The target is a sigma-70 region 4 domain-containing protein from Bdellovibrionales, possibly just one domain of it: MGESEVKSIALFFFFAFLDDRRALEASTQAISLCSDKKKKNPQFNSNVLIVMSTFSVWTKHHLKLNRGNPNISTDAGWMMPTDLDLGPWREFQKLATQDELLAVIWSKILEIPEKDIAQGLGISEGTVRYRLGRALRKLGSMAQGVSTKKLNAVK

The starting binder is a 69-residue miniprotein: PTVPEAARAFVAEARVRFERFLREFWKDHEEVSDENLQDYVSAMMRRLDEFLRQALRRLELLERGEIPQ

Predicted starting complex, target first:
Amino acid sequence: MGESEVKSIALFFFFAFLDDRRALEASTQAISLCSDKKKKNPQFNSNVLIVMSTFSVWTKHHLKLNRGNPNISTDAGWMMPTDLDLGPWREFQKLATQDELLAVIWSKILEIPEKDIAQGLGISEGTVRYRLGRALRKLGSMAQGVSTKKLNAVK
Amino acid sequence: PTVPEAARAFVAEARVRFERFLREFWKDHEEVSDENLQDYVSAMMRRLDEFLRQALRRLELLERGEIPQ
Repeated sequence: MGESEVKSIALFFFFAFLDDRRALEASTQAISLCSDKKKKNPQFNSNVLIVMSTFSVWTKHHLKLNRGNPNISTDAGWMMPTDLDLGPWREFQKLATQDELLAVIWSKILEIPEKDIAQGLGISEGTVRYRLGRALRKLGSMAQGVSTKKLNAVK
Repeated sequence: PTVPEAARAFVAEARVRFERFLREFWKDHEEVSDENLQDYVSAMMRRLDEFLRQALRRLELLERGEIPQ
């Protein structure tokens, strides 16, 4: 398994969890799983294997979080300096559904083609595009809400 | 290349991708100047750089058998 796949997996969990400890643990697990899947599924390209491995590990960590596992923090990892506002990505994560968030990370940050995302998830490309479209509409609504609020103060 | 060099090169690429995404999100906000956006992206990328170095070192230890899989 190549360094490129490792970096992509690490980048995925960095943005998915915003908790460095949980992201490192998940990345390690997904790197191992991706290596195993590559051996067993030579017909899939690296993008498909990355999607399969990151989604599988992400799902397992979400199940632990939902069951109240005390070893999984929901509030840690993003200790930002008080003079920096990292709100935009965090606010998007609050607004997006889980499906939308993952699709954005795979497609817009990792730049994985929609066809490879669809194949890795076992869904249609149309479903991937729908999730991305909903995510973009949510981003647009956030931007317009702020801009409209300022413009309406003049009106 | 060394782990720091490989991490830095990848983070530079990730910066371009993330900044392009955020400009689509924040392009019309008057309160988010280009300087503030650059500061925000830089902070995220510094965190990513440190994180990626840790992930790459953990992979090396796994390959040596020094930590469990």

The binder lays two helices, joined by a loop, across a mostly helical site. Its first helix sets Phe21 among the target's Trp89, Val104, Lys108 and Leu139, while its Arg17 and Arg20 form salt bridges with target Glu111. Its second helix brings Met44, Leu48 and Phe51 around target Phe14, then runs on toward target Leu24 and Thr28. All structures and effects on binding described here are computed, not measured. Each candidate is built on the best design so far, the incumbent, and compared with it.

The first candidate is W26Y/E31Q. Binder Trp26, at the end of the first helix, rests against target Pro88, while Glu31 in the binder's loop has no steady partner. The pair is predicted to be damaging, and the starting design stays. No reliable bound arrangement emerges, so new contacts cannot be read. Tyrosine may cover the proline less well than the larger tryptophan, but the two replacements cannot be judged separately.

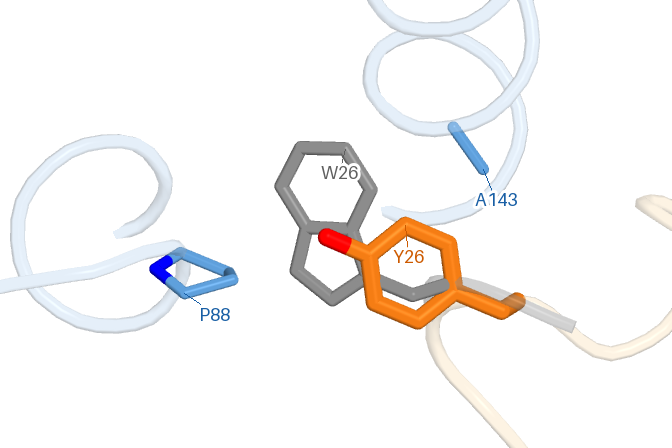
W26Y near target Pro88 and Ala143, with the old side chain in gray, the new one in orange and target residues in blue. These views use one predicted model apiece and draw its polar contacts as dashes; some don't hold up in repeat predictions, and the text doesn't count them.

R58M changes a second-helix arginine that lies against target Leu24 and Thr28 and hydrogen-bonds to the threonine. The modelled interaction gets weaker, and the replacement is dropped. The binder's placement becomes uncertain. Methionine keeps much of arginine's greasy stem but lacks its charged, hydrogen-bonding tip, which suggests that polarity is useful here.

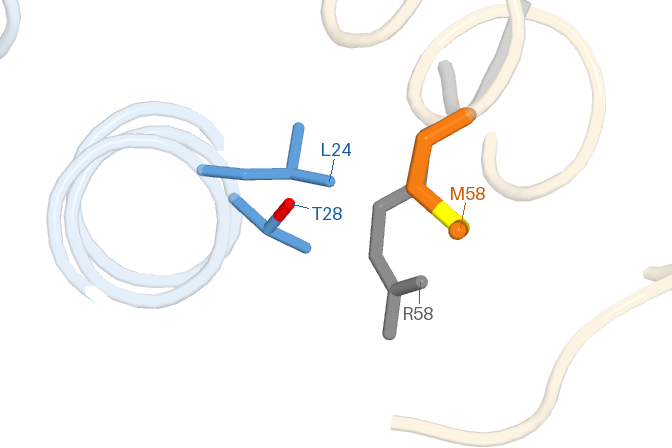
R58M beside target Leu24 and Thr28.

In the binder's loop, H29I replaces a histidine that touches target Ala143. This is predicted to destabilize the complex, so His29 remains. There is no trustworthy structure to inspect, but isoleucine branches close to the backbone and may suit the shape of this turn less well than histidine.

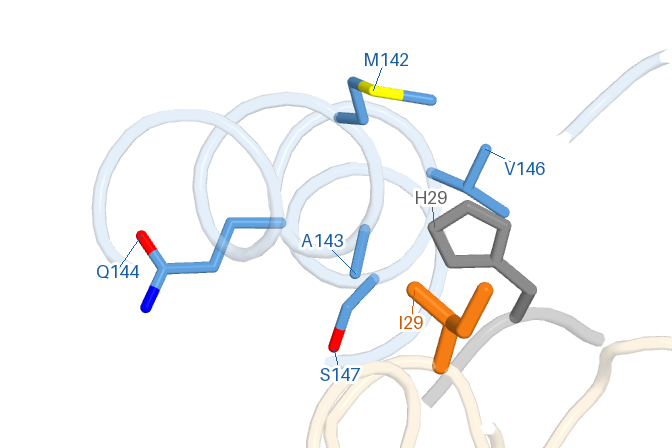
H29I with target Met142, Ala143, Gln144, Val146 and Ser147.

Q54L puts leucine in place of a second-helix glutamine that only grazes target Leu24. The modelled interaction gets much stronger, and this candidate becomes the incumbent. Yet the leucine also just brushes Leu24, so its contacts do not explain the gain. An indirect effect on the helix or its seating is possible.

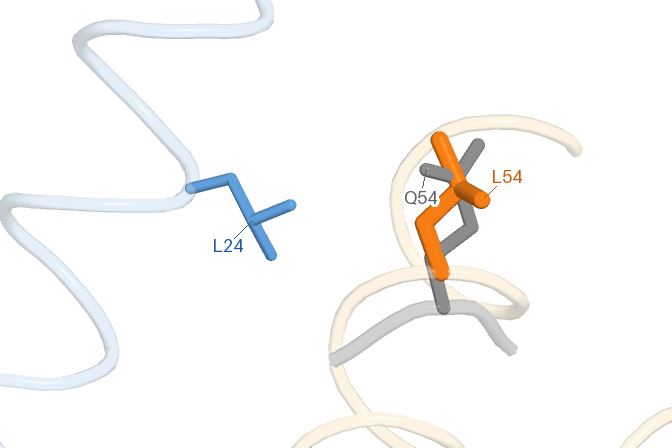
Q54L next to target Leu24.

T2N/R58H alters binder Thr2, which has no lasting contact with the target, and Arg58, which in this incumbent lies on target Leu24 and Thr28. The pair is predicted to be tolerated, without a gain that would carry it forward. His58 keeps only the Leu24 contact. Elsewhere, binder Ala6 gains a backbone hydrogen bond to target Lys7 and binder Phe18 meets target Ile109, while binder Leu59 leaves target Val6. These small shifts may offset one another.

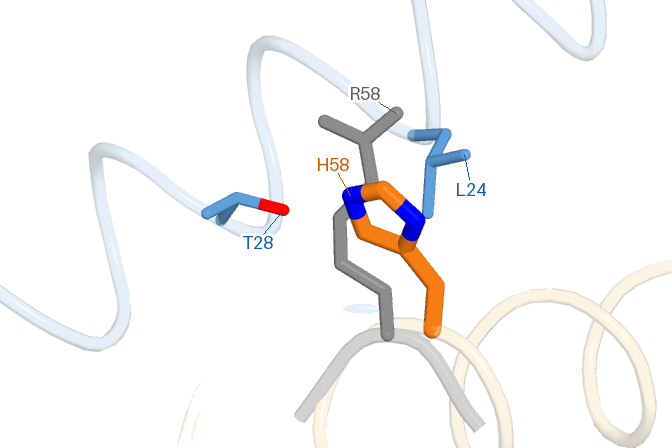
R58H with target Leu24 and Thr28.

F18A/Y40D replaces an aromatic residue on each helix. Binder Phe18 touches target Phe15, while binder Tyr40 lies against target Met80, Gly87 and Pro88 and hydrogen-bonds to the backbone of Trp89. Together they are predicted to be severely damaging, and both are discarded. The binder no longer docks convincingly. Alanine probably leaves a gap, and aspartate brings a short, charged group to a largely nonpolar patch, though either could account for most of the loss.

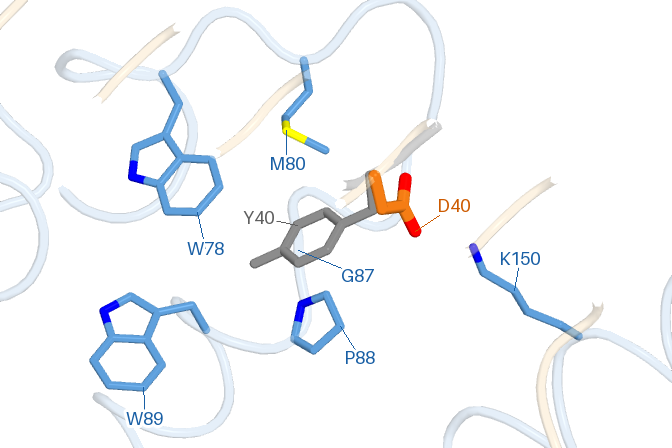
Y40D, laid onto the incumbent's pose, near target Trp78, Met80, Gly87, Pro88 and Trp89.

R47K exchanges one positive side chain for another in the second helix, where Arg47 contacts target Phe14 and Met79 and forms a salt bridge with Asp20. The modelled interaction is essentially unchanged, and the incumbent keeps arginine. Lysine still lies along Phe14 and Met79 but loses Asp20, implying that this salt bridge is dispensable when a long side chain covers the nonpolar surface.

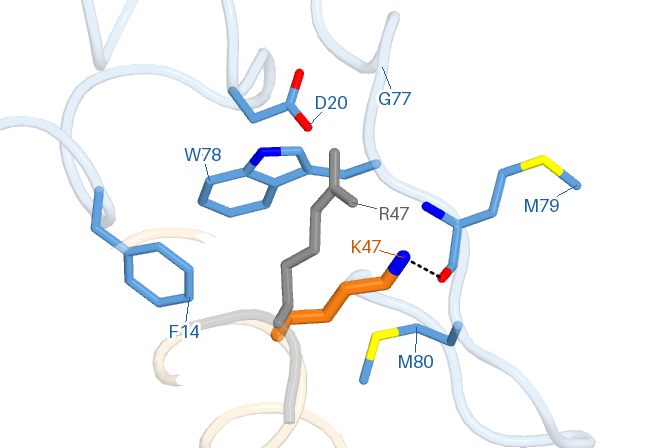
R47K among target Phe14, Asp20, Trp78 and Met79.

R47K/F51I combines that replacement with one a turn along the helix, where binder Phe51 nestles among target Ala10, Phe14, Ala23 and Leu24. The combination is predicted to destabilize the complex greatly and is rejected. It yields no dependable binding geometry. Since R47K alone is tolerated, suspicion falls on F51I, although a joint effect remains possible. Isoleucine is hydrophobic too, but probably cannot span the patch as a flat ring does.

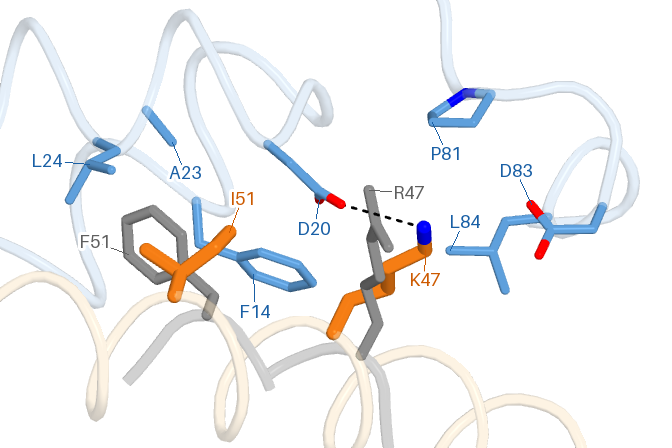
R47K/F51I with target residues including Phe14, Asp20, Ala23 and Leu24.

L48W enlarges a second-helix leucine that sits against target Leu11 and Phe14. The modelled interaction gets far weaker, so Leu48 stays. No clear bound position is found. The likely reason is crowding, since a rigid indole in a space suited to leucine could push the helix off the target.

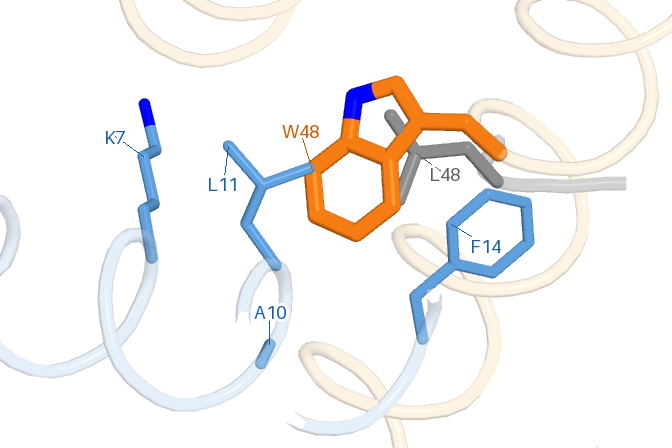
L48W facing target Lys7, Ala10, Leu11 and Phe14.

R58G removes the side chain with which binder Arg58 reaches target Leu24 and Thr28. It is predicted to be highly damaging and is not kept. The resulting complex is too uncertain to interpret in detail. Glycine offers neither packing nor a polar side chain, and its flexibility may also loosen this end of the helix.

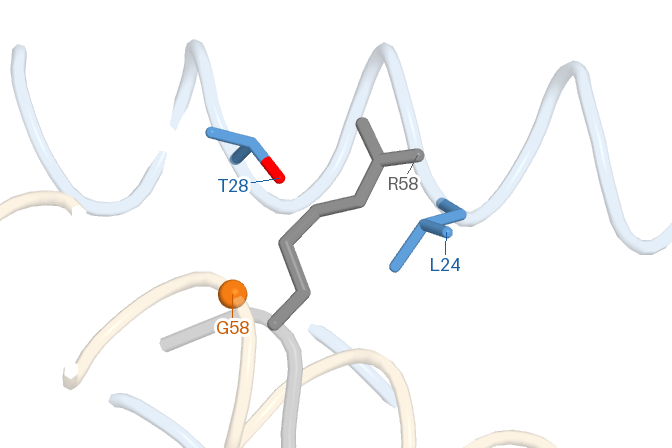
R58G opposite target Leu24 and Thr28.

A55L enlarges a second-helix alanine that scarcely reaches target Ala10 and Leu24. The replacement is predicted to be advantageous and joins Q54L in the incumbent. Leu55 settles against both residues and extends to target Ser27 and Ile31, although binder Leu59 loses touch with target Val6. Leucine appears to fill space that alanine leaves empty. Compare position 48, where added bulk probably has nowhere to go.

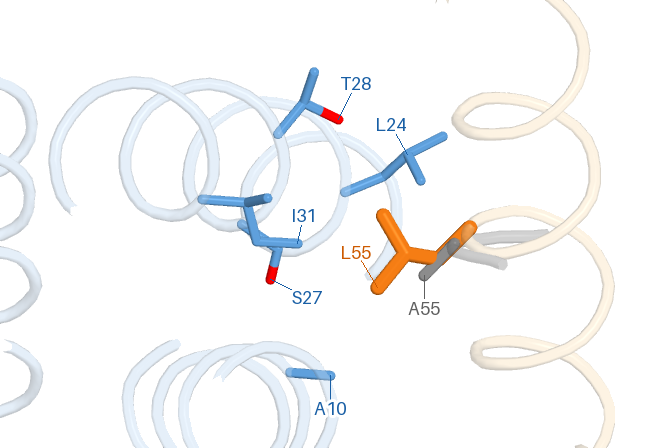
A55L among target Ala10, Leu24, Ser27, Thr28 and Ile31.

F21L/W26F trims two aromatics on the first helix. Phe21 contacts target Trp89, Val104, Lys108 and Leu139, and Trp26 contacts target Pro88 and Ala143. The modelled interaction holds about level, leaving the incumbent in place. Leu21 trades target Leu139 for Ile109, while Phe26 retains the old partners and adds target Leu151. Among other adjustments, binder Arg17 gains a hydrogen bond to the backbone of target Ile109. This region seems able to accommodate somewhat smaller hydrophobic residues.

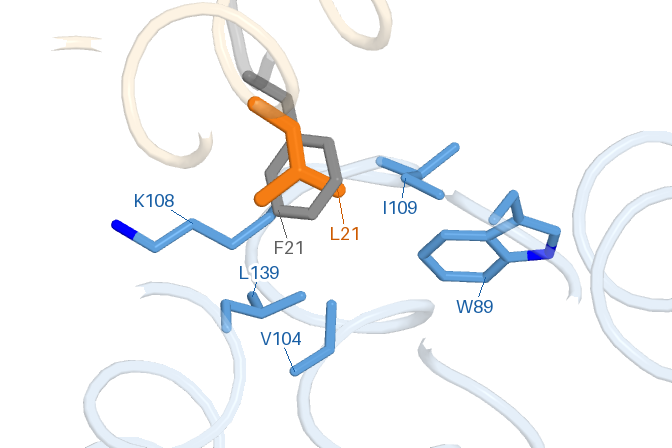
F21L surrounded by target Trp89, Val104, Lys108, Ile109 and Leu139.

L54K introduces a charge where binder Leu54 makes glancing contact with target Leu24. It is predicted to be tolerated, though it does not displace the incumbent. Lysine skims Leu24 just as lightly. Because a charged residue does about as well as leucine, hydrophobic burial is an unlikely explanation for the earlier gain over glutamine.

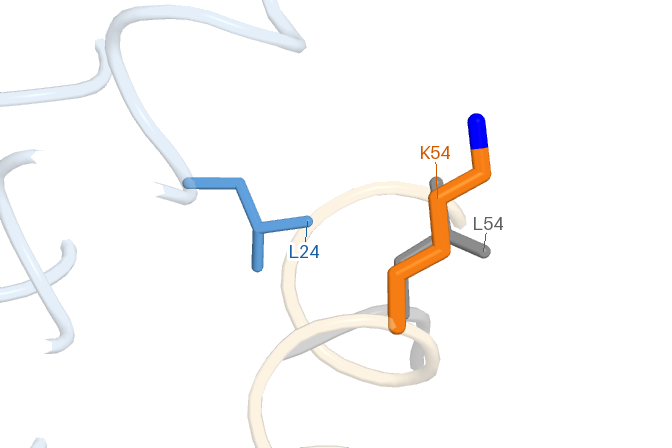
L54K beside target Leu24.

R58H now appears alone, again replacing the arginine that leans on target Leu24 and Thr28. Predicted stability hardly moves, and Arg58 is retained. Histidine touches both residues this time, while binder Arg47 picks up target Leu18, and binder Ala14 and Leu55 lose target Leu11 and Ile31, respectively. Set beside methionine and glycine, which are tried on earlier incumbents, histidine suggests that this position needs some bulk together with polarity.

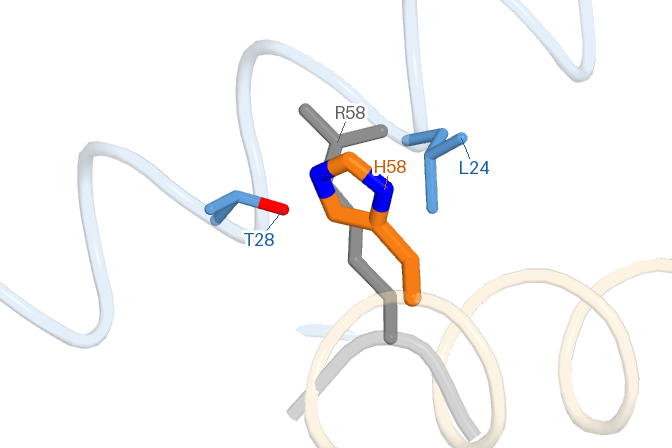
R58H against target Leu24 and Thr28.

F10I/F25A replaces phenylalanines toward opposite ends of the first helix. Phe10 lies on target Lys7 and Leu11, and Phe25 on target Leu136 and Leu139. The pair is predicted to stabilize the complex, and both replacements pass into the incumbent. Ile10 keeps the same partners, and Ala25 keeps Leu139. Binder Phe21 now reaches target Leu136, and binder Trp26 hydrogen-bonds to the backbone of target Leu139, although binder His29 and Leu55 lose target Gln144 and Ile31, respectively. Less bulk may let the helix seat more closely, but neither replacement can be credited individually.

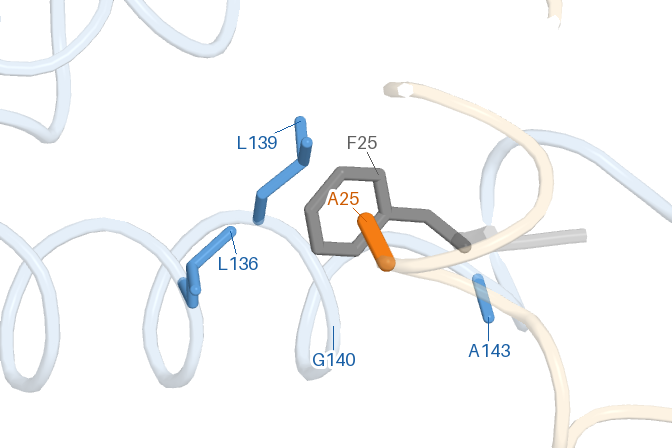
F25A near target Leu136, Leu139, Gly140 and Ala143.

A6R/D39R places an arginine on each helix, at positions with no consistent target contact. The pair is predicted to be tolerated but no better, and is left behind. Arg6 forms a salt bridge with target Glu3 and Arg39 touches target Lys155, while binder Val32 loses target Val146. The new partners lie at the ends of the target chain, where mobility and exposure to water probably make contacts worth little.

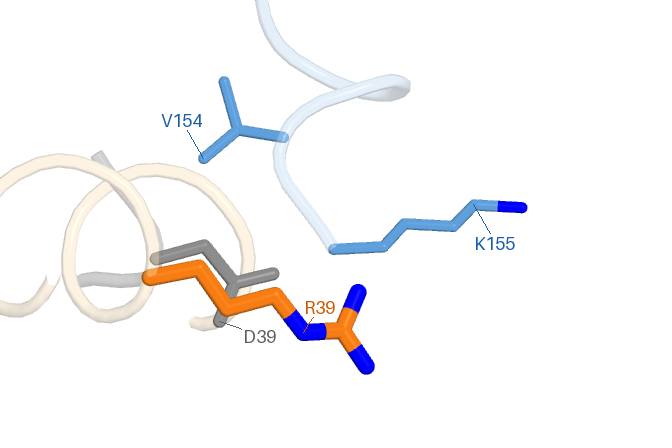
D39R with target Val154 and Lys155.

H29F/L55K changes the loop histidine next to target Ala143 and the leucine that meets target Ala10, Leu24 and Ser27. The modelled interaction gets drastically weaker, and the incumbent stands. The binder cannot be placed with confidence. Burying lysine's charge in a mostly nonpolar hollow would be costly, but H29I has already hinted that the loop is sensitive, so both replacements may contribute.

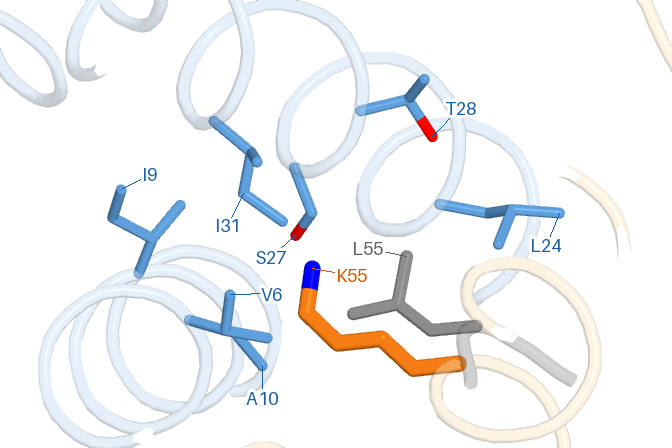
L55K, laid onto the incumbent's pose, among target Ala10, Leu24, Ser27 and Ile31.

A6R by itself lengthens the first-helix alanine that lacks a regular target partner. The predicted effect is neutral, so Ala6 stays. The salt bridge to target Glu3 forms again, and binder Tyr40 and Met44 gain contact with target Leu86. An exposed ion pair may do little more than repay the cost of taking water away from its charges.

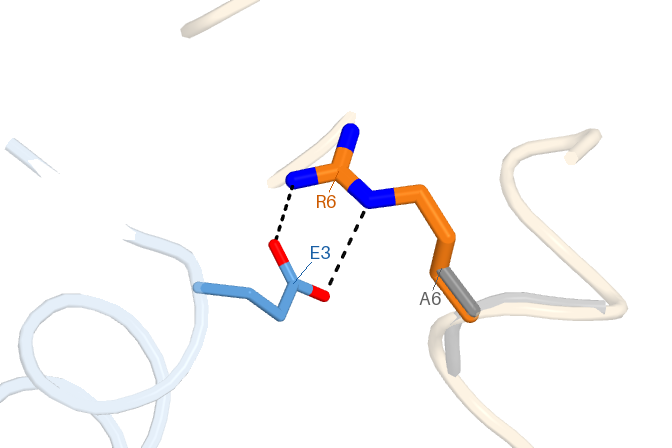
A6R beside target Glu3.

L54K is tried on the present incumbent, whose Leu54 still only skirts target Leu24. The replacement is again predicted to be tolerated and is not adopted. This time lysine forms a salt bridge with target Asp20, while binder Val32 loses target Val146. As at position 47, pairing with Asp20 seems to make little net difference.

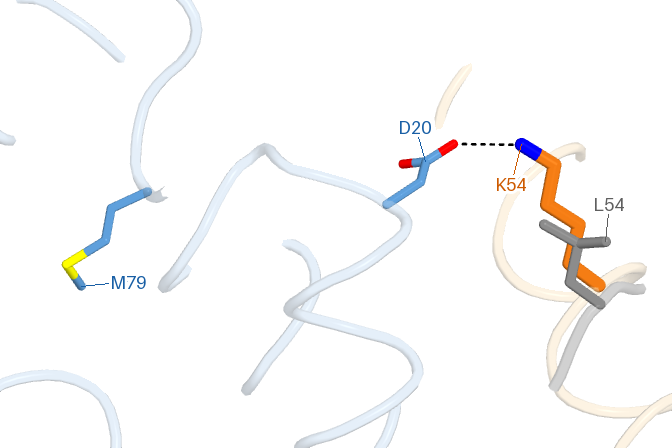
L54K near target Asp20 and Met79.

The best design of the series carries F10I/F25A/Q54L/A55L. Its interface is confidently predicted, and its modelled interaction is much stronger than that of the start. Its sequence is: PTVPEAARAIVAEARVRFERFLREAWKDHEEVSDENLQDYVSAMMRRLDEFLRLLLRRLELLERGEIPQ

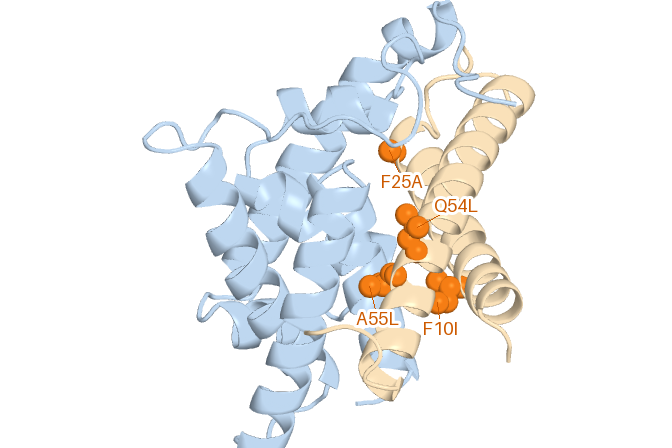
The whole final complex, with the target in pale blue, the binder in pale orange and the side chains that differ from the start as orange spheres.

For this target, the predictions favor a hydrophobic face with side chains sized to fit. On the binder's second helix, that means Met44, Leu48 and an aromatic Phe51 around target Phe14, with leucine at 55 against target Ala10, Leu24 and Ser27. Position 47 accepts either arginine or lysine, and position 58 does best with a sizeable polar residue, arginine or histidine. At 54, leucine outperforms glutamine and lysine matches leucine, for reasons the contacts do not reveal.

On the first helix, the predictions favor isoleucine at 10 together with alanine at 25, alongside substantial hydrophobic residues at 21 and 26 that cover the target surface around Pro88, Trp89 and Leu139. The best design also retains Phe18, His29 and Tyr40. Its Arg17 and Arg20 pair with target Glu111, and its Glu13 with target Lys7, though no candidate tests these bridges.

The predictions argue against tryptophan at binder position 48, methionine or glycine at 58 and isoleucine at 29, and probably isoleucine at 51. F18A/Y40D and H29F/L55K are disfavored as pairs, each bringing a charge to a mostly nonpolar surface. Extra salt bridges at the rim offer no predicted gain, so the fit of the hydrophobic face deserves attention first.